Designing a minibinder for a DUF2524 family protein

The site on this DUF2524 family protein, from a Syntrophomonadaceae bacterium, poses a problem of mixed chemistry. Greasy and aromatic side chains lie among glutamates, glutamines and serines, mostly on helices. A binder has to cover the greasy parts while finding partners for the polar groups it takes out of water.

The target sequence: MTVKSRYQKLNQQLYHSSQEAIRTAQQAHNAVTQAQSSLLPQEIQYAEHKVCEALSYLRQVQDQLQNQDIAPEIRQSLKQEESRLMQEYELF

The starting binder, a helical design of 94 residues: MSEEERLLEELARAYRRLRRPERELRRAKRRARREAAERGERDMYEVMERVSREYPWWRLLEESPEGREFYEALMRLKAYLARRGGRFRPEELR

In silico complex, binder last:
């Protein structure tokens, strides 16, 4: 495997991880909305944990993207999701 | 008033009484995070996850009379709806 091929494969993996982190954040947002509507204790606890898991994953992906040539809109989306999740964490 | 409406009203009253214990739980969680920062813990998201595990929302149901009353009212409504084939619609608590 050439150096260029390894570099292209790494960027593709980081792109997919970024999209997965955004999707995980969306799942947490949906869980928060559902908990606010249902008020069921299990759903409230689930939403809180989903927010924490999404924040941890967002940080992990953002650390991997550090100093990488990744599209600015992806970096911005990750930061926007992190900010929104931080606000949601304070609801619990 | 129908039985369902009565059960919903009981649940709504019990839910409103949870506001104070919920506020106290959130304060305890913020205090725990602040204390972790004062101890020099640097991984904020690890602290947040740990505090959420140590102070879960369901703690209100076990450690306060308001939480027990809410849980009992919720279970009464869910049992009633189960007999009729209905589903719990918490939006009606507003």

All structures and binding outcomes here are computed, not measured. Each trial changes the binder and compares it with the reference, the best design up to that point.

1. Q: Is the Tyr15Lys variant worse at binding the target than the reference? A: No, it is predicted to be better, and it becomes the reference. Tyr15, in the binder's first helix, has no lasting contact, and lysine only grazes target Leu39. Farther away, binder Lys78 comes to rest against target Leu40. The benefit may be indirect, since the new side chain's own contact explains little.

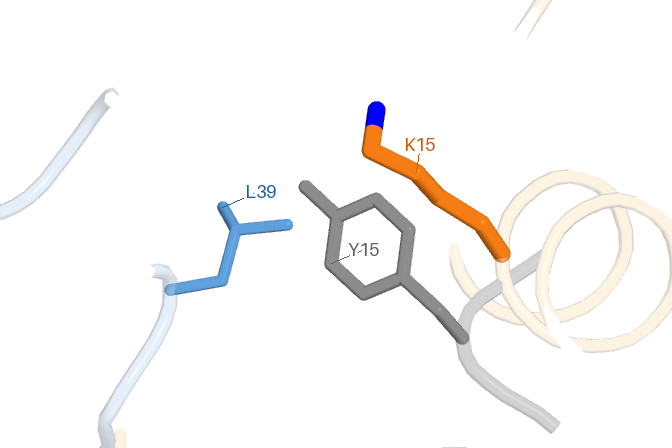
Tyr15Lys beside target Leu39, with the old side chain in gray, the new one in orange and target residues in blue. Throughout, dashed lines are the polar contacts of just the one model drawn; the discussion ignores those that don't recur across predictions.

2. Q: Assume Lys15Arg/Arg33Met/Asp43Tyr is introduced. Is binding predicted to drop? A: Yes, steeply. In the first helix, Arg33 lies against target Tyr89 and forms a salt bridge with target Glu90, whereas uncharged methionine just brushes Tyr89. Position 15 loses its light touch, and loop position 43 has no steady partner before or after. Despite some new contacts, binder Arg26 lets go of target Phe92, and binder Lys29 and Ser52 lose their bonds to target Glu48. The blame cannot be assigned to one change.

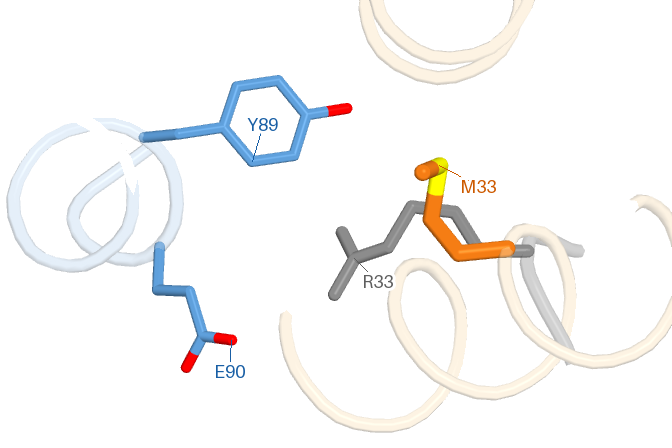
Arg33Met with target Tyr89 and Glu90.

3. Q: Does Glu49Arg weaken binding? A: No, predicted binding looks unaffected, and the reference stays. Glu49, in the second helix, rests against target Cys52, while arginine hydrogen-bonds to target Ser56 instead. Even with the charge reversed, this seems to be an even trade.

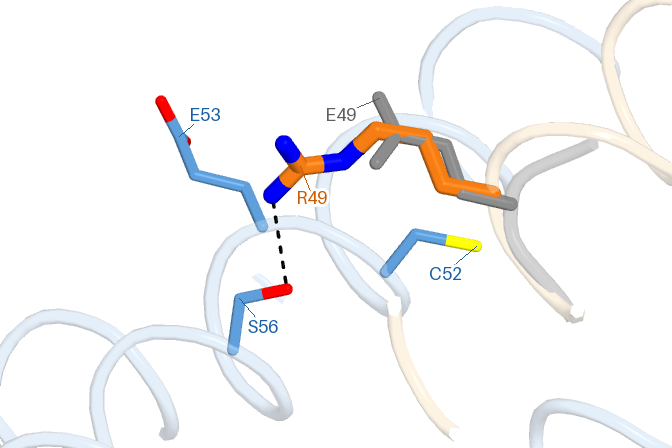
Glu49Arg near target Cys52, Glu53 and Ser56.

4. Q: How does Lys29Leu change affinity for the target? A: It probably lowers it greatly, and the binder no longer has a reliably predicted position. From the first helix, Lys29 forms a salt bridge with target Glu48, hydrogen-bonds to the backbone of target Phe92 and leans against that residue. Leucine's side chain can make neither polar bond, which suggests that they help anchor the complex.

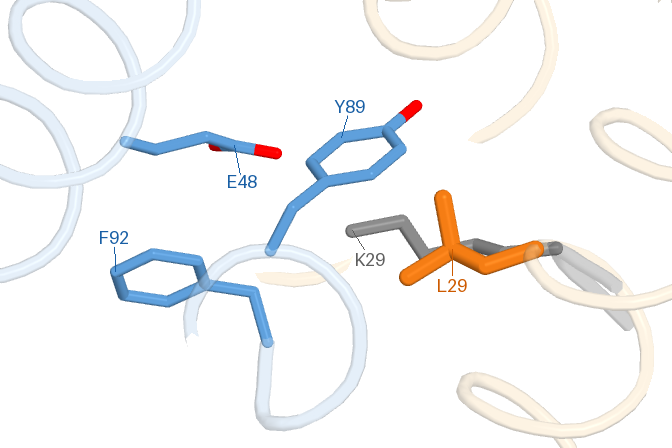
Lys29Leu with target Glu48, Tyr89 and Phe92.

5. Q: Is the Lys78Arg variant a poorer binder than the reference? A: No, it is predicted to bind better and takes over as the reference. In the fourth helix, arginine keeps lysine's contact with target Leu40 and adds a hydrogen bond to the backbone of target Ser38, plausibly through its longer reach. Binder Leu74, Phe88 and Tyr45 also settle against target Leu40, Ser37 and Ser56, respectively.

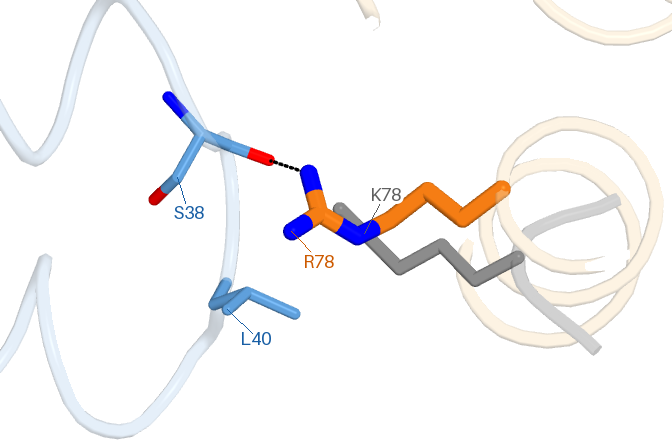
Lys78Arg beside target Ser38 and Leu40.

6. Q: Suppose Leu61Met is introduced. Is binding expected to fall? A: No, it is predicted to stay level, so leucine remains. Both side chains reach from the third helix to target Pro41. The proline ring offers a nonpolar surface that either medium-sized greasy residue can apparently cover.

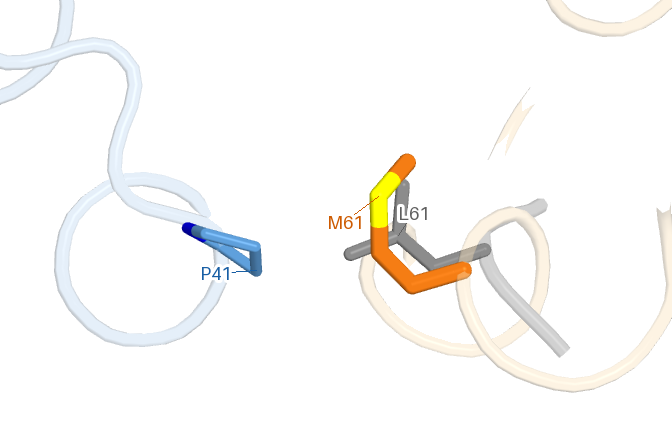
Leu61Met against target Pro41.

7. Q: Does Phe70Tyr weaken binding? A: Yes, in the prediction it does. Phe70, in the fourth helix, sits against target Leu39, but tyrosine hardly reaches it. Binder Leu74, Arg78 and Phe88 also lose contacts with target Leu40, Ser38 and Ser37. The added hydroxyl may fit poorly in this greasy spot and unsettle its surroundings.

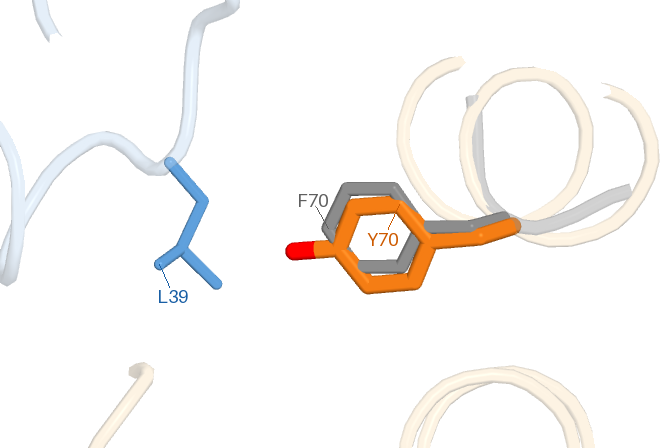
Phe70Tyr beside target Leu39.

8. Q: How does Glu49Arg change affinity now that the reference carries Arg78? A: It probably leaves it unchanged, and the change is not adopted. As before, a contact with target Cys52 gives way to a hydrogen bond with target Ser56. An extra hydrogen bond need not pay, perhaps because water already satisfies both partners.

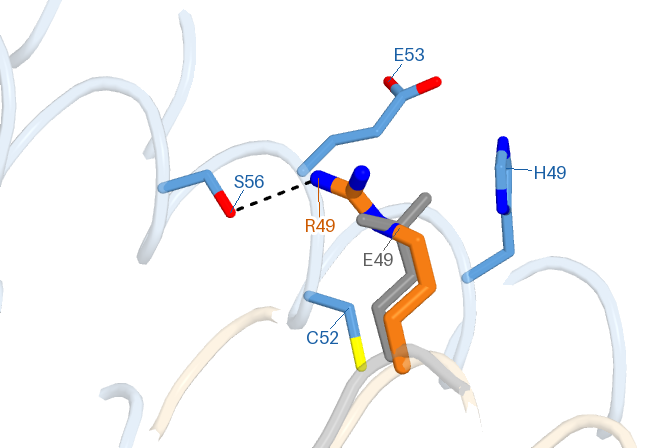
Glu49Arg among target His49, Cys52, Glu53 and Ser56.

9. Q: Is the Lys29Asn variant worse at binding than the reference? A: Yes, it is predicted to be far worse. Asparagine loses the bonds to target Glu48 and the Phe92 backbone, keeping only a faint touch on Phe92. The binder shifts, picking up other contacts but pulling its Tyr45 away from target Leu55, Arg59 and Glu82. Since both a greasy and a short polar replacement fare badly, lysine's length and positive charge are probably what count.

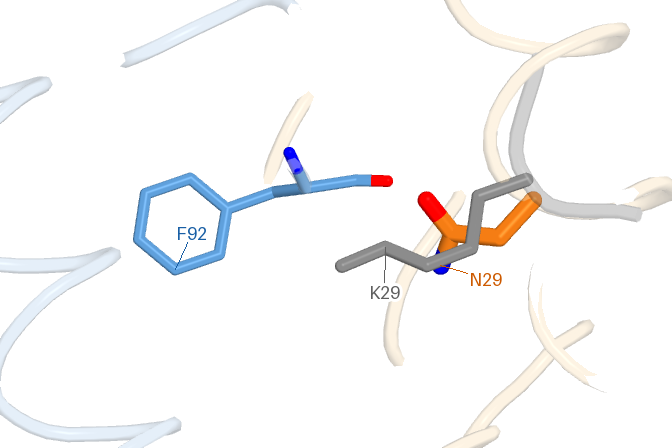
Lys29Asn near target Phe92, with the old binder laid onto the new pose.

10. Q: Assume Met48Tyr is introduced. Is binding predicted to drop? A: Yes, it is. Met48, in the second helix, nestles against target Met86 and Tyr89. Tyrosine keeps the Tyr89 contact and a backbone hydrogen bond to it, but swaps Met86 for target Leu55. A hydrogen bond to target Gln45 also passes from binder Trp57's backbone to Trp58. A rigid ring may suit this space less well than flexible methionine.

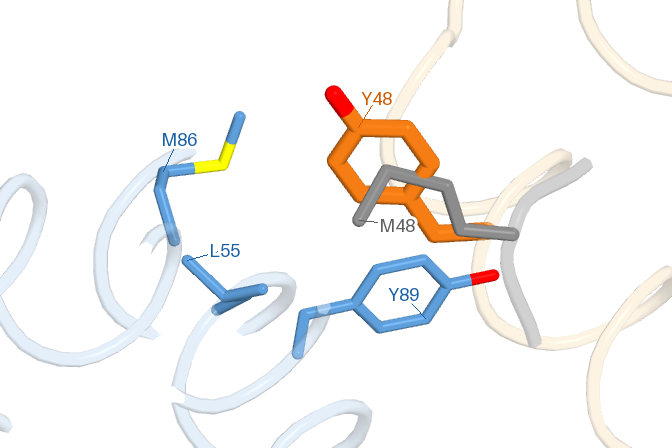
Met48Tyr among target Leu55, Met86 and Tyr89.

11. Q: Does Arg33Lys weaken binding? A: Yes, it is predicted to. Lysine keeps the charge, yet loses the salt bridge to target Glu90 and only skims target Tyr89, much as methionine did. Arginine's flat guanidinium group, which pairs well with aromatic rings and carboxylates, seems to supply something that charge alone does not.

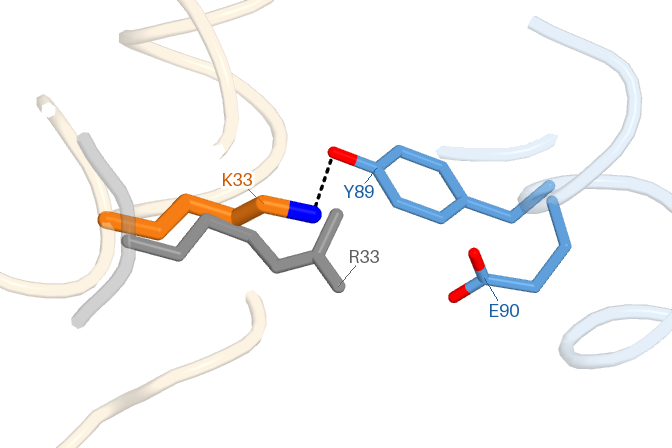
Arg33Lys with target Tyr89 and Glu90.

12. Q: How does Pro56Ala change affinity? A: It probably lowers it. Pro56, in the loop before the third helix, has only a glancing contact with target Gln45, and alanine has no steady one. Next door, binder Trp57 loses its backbone hydrogen bond to Gln45. Proline's rigidity may be holding this turn in shape.

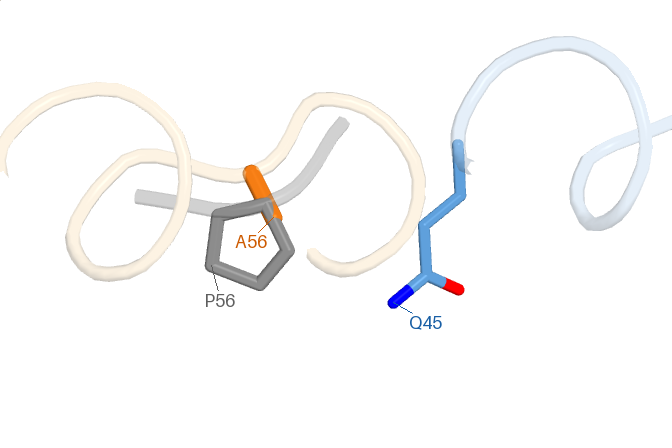
Pro56Ala near target Gln45.

13. Q: Is the Leu11Ala/Glu49Arg/Trp58Arg variant worse at binding than the reference? A: No, it is predicted to be better, and all three changes carry forward. Position 11, in the first helix, makes no steady contact either way, and Arg49 rests on target Cys52 as glutamate did. In the third helix, Trp58 lay against target Gln45 alone, while arginine stretches along target Pro41, Gln42 and Gln45 and makes a backbone hydrogen bond with Gln45. Binder Arg26 and Trp57 gain hydrogen bonds to the backbone of target Leu91 and Phe92. Among the losses, binder Arg33 gives up target Glu90, though it now hydrogen-bonds to target Tyr89. Arg58's wider footprint is a plausible cause, but no trial isolates it.

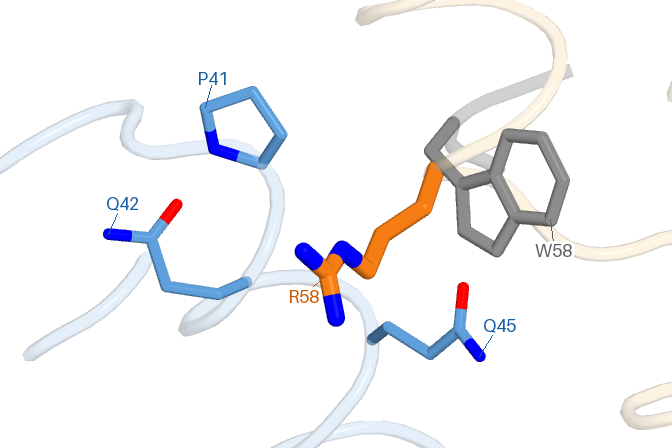
Trp58Arg with target Pro41, Gln42 and Gln45.

14. Q: Suppose Tyr45Trp is introduced. Is binding expected to fall? A: Yes, it is predicted to fall sharply. Tyr45, in the second helix, lies among target Leu55, Ser56, Arg59, Glu82 and Met86, and hydrogen-bonds to Glu82. Tryptophan keeps the other neighbors but loses Glu82 entirely, and binder Trp57, Arg58 and Glu62 lose contacts too. The pocket seems to favor tyrosine's size and hydroxyl.

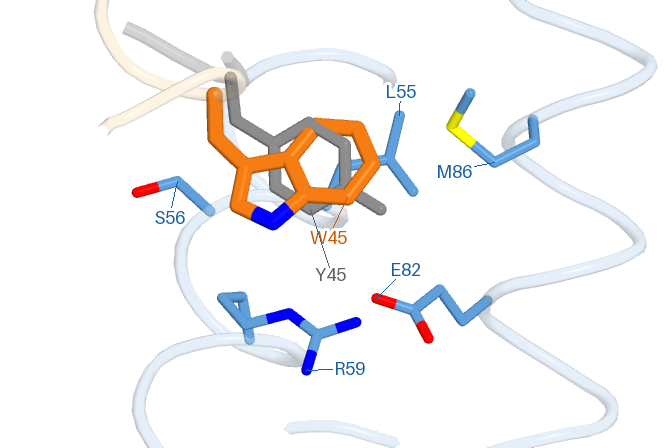
Tyr45Trp among target Leu55, Ser56, Arg59, Glu82 and Met86.

15. Q: Does Arg26Ala/Leu61Phe/Glu62Gln weaken binding? A: Yes, the predicted loss is large. In the first helix, alanine gives up Arg26's hydrogen bond to the backbone of target Leu91 and its contact with target Phe92. In the third, Phe61 keeps target Pro41 but loses target Ile44, and Gln62 drops its contact with Pro41. Binder Arg58 also releases target Gln45. With several regions disturbed together, the cost of each change is unknown.

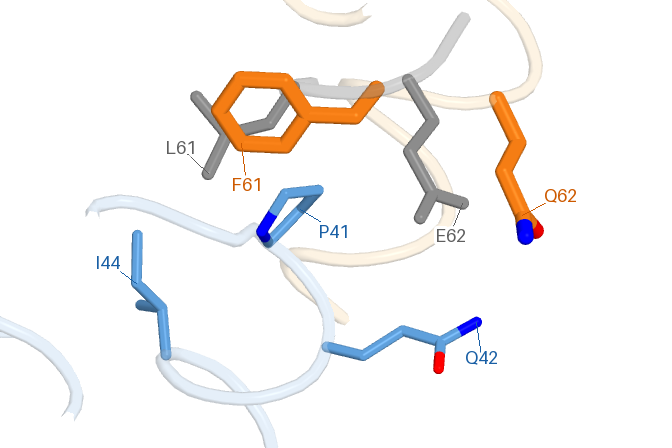
Leu61Phe/Glu62Gln near target Pro41, Gln42 and Ile44.

16. Q: How does Arg26Lys change affinity? A: It probably leaves it about the same, so arginine stays. Lysine preserves the contact with target Phe92 and the hydrogen bond to the backbone of target Leu91, and adds one to the backbone of target Glu90. Either long, positive side chain appears able to cap the exposed carbonyls at this end of the target.

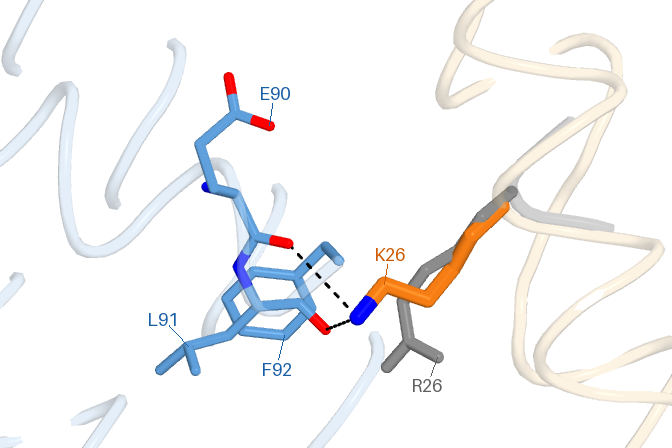
Arg26Lys beside target Glu90, Leu91 and Phe92.

17. Q: Is the Arg78Gln variant a poorer binder than the reference? A: Yes, it is predicted to be. Glutamine only brushes target Ser38, losing arginine's hydrogen bond to its backbone. Contacts shuffle elsewhere, with binder Arg58 and Glu62 leaving target Pro41. As lysine did not make this bond either, arginine's reach and geometry seem to matter.

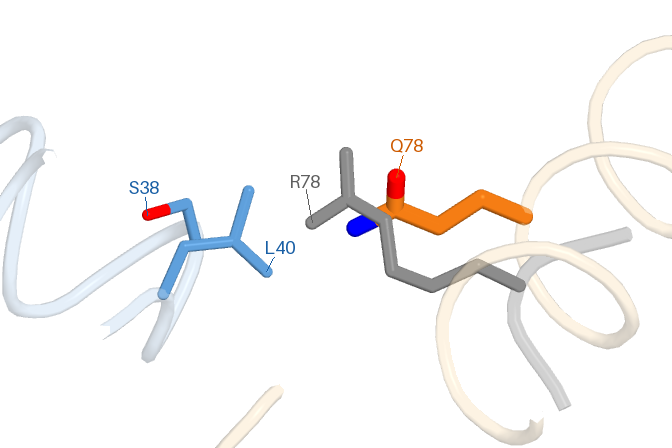
Arg78Gln near target Ser38 and Leu40.

The best design overall comes from trial 13 and differs from the start by Leu11Ala/Tyr15Lys/Glu49Arg/Trp58Arg/Lys78Arg. It is predicted to bind far better than the starting binder, with a confidently modelled interface.

Its sequence: MSEEERLLEEAARAKRRLRRPERELRRAKRRARREAAERGERDMYEVMRRVSREYPWRRLLEESPEGREFYEALMRLRAYLARRGGRFRPEELR

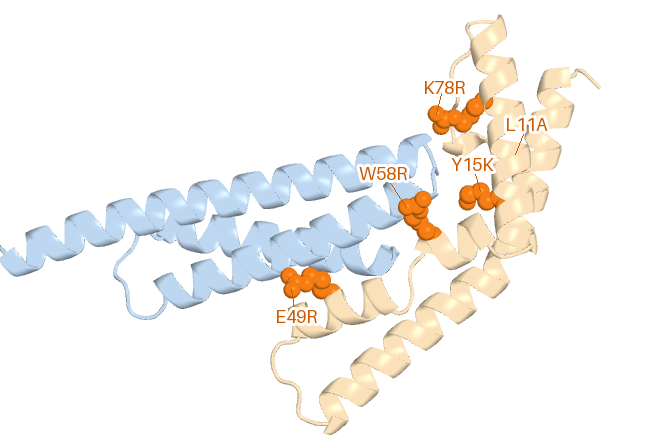
The whole final complex, with the target in pale blue, the binder in pale orange and the side chains that differ from the start as orange spheres.

So what does this target want? Around target Glu48 and the chain's end, from Tyr89 to Phe92, the predictions favor long, positive binder side chains: lysine at 29, arginine at 33, and either at 26. They favor binder Tyr45 in the pocket by target Glu82, and flexible Met48 against target Tyr89.

Along target Ser37 to Gln45, they favor greasy cover with well-placed hydrogen bonds: binder Phe70 on Leu39, leucine or methionine at 61 on Pro41, and Arg78 at the Ser38 backbone. Binder Pro56 is worth keeping, apparently for shape, and position 49 accepts either glutamate or arginine. Lys15 helps for unclear reasons, while Arg58 and Ala11 are supported only as part of a group.

The predictions argue most strongly against removing the charge at binder position 29 or enlarging Tyr45 to tryptophan. They also disfavor tyrosine at 48 or 70, and replacing the arginine at 33 or 78, even with lysine.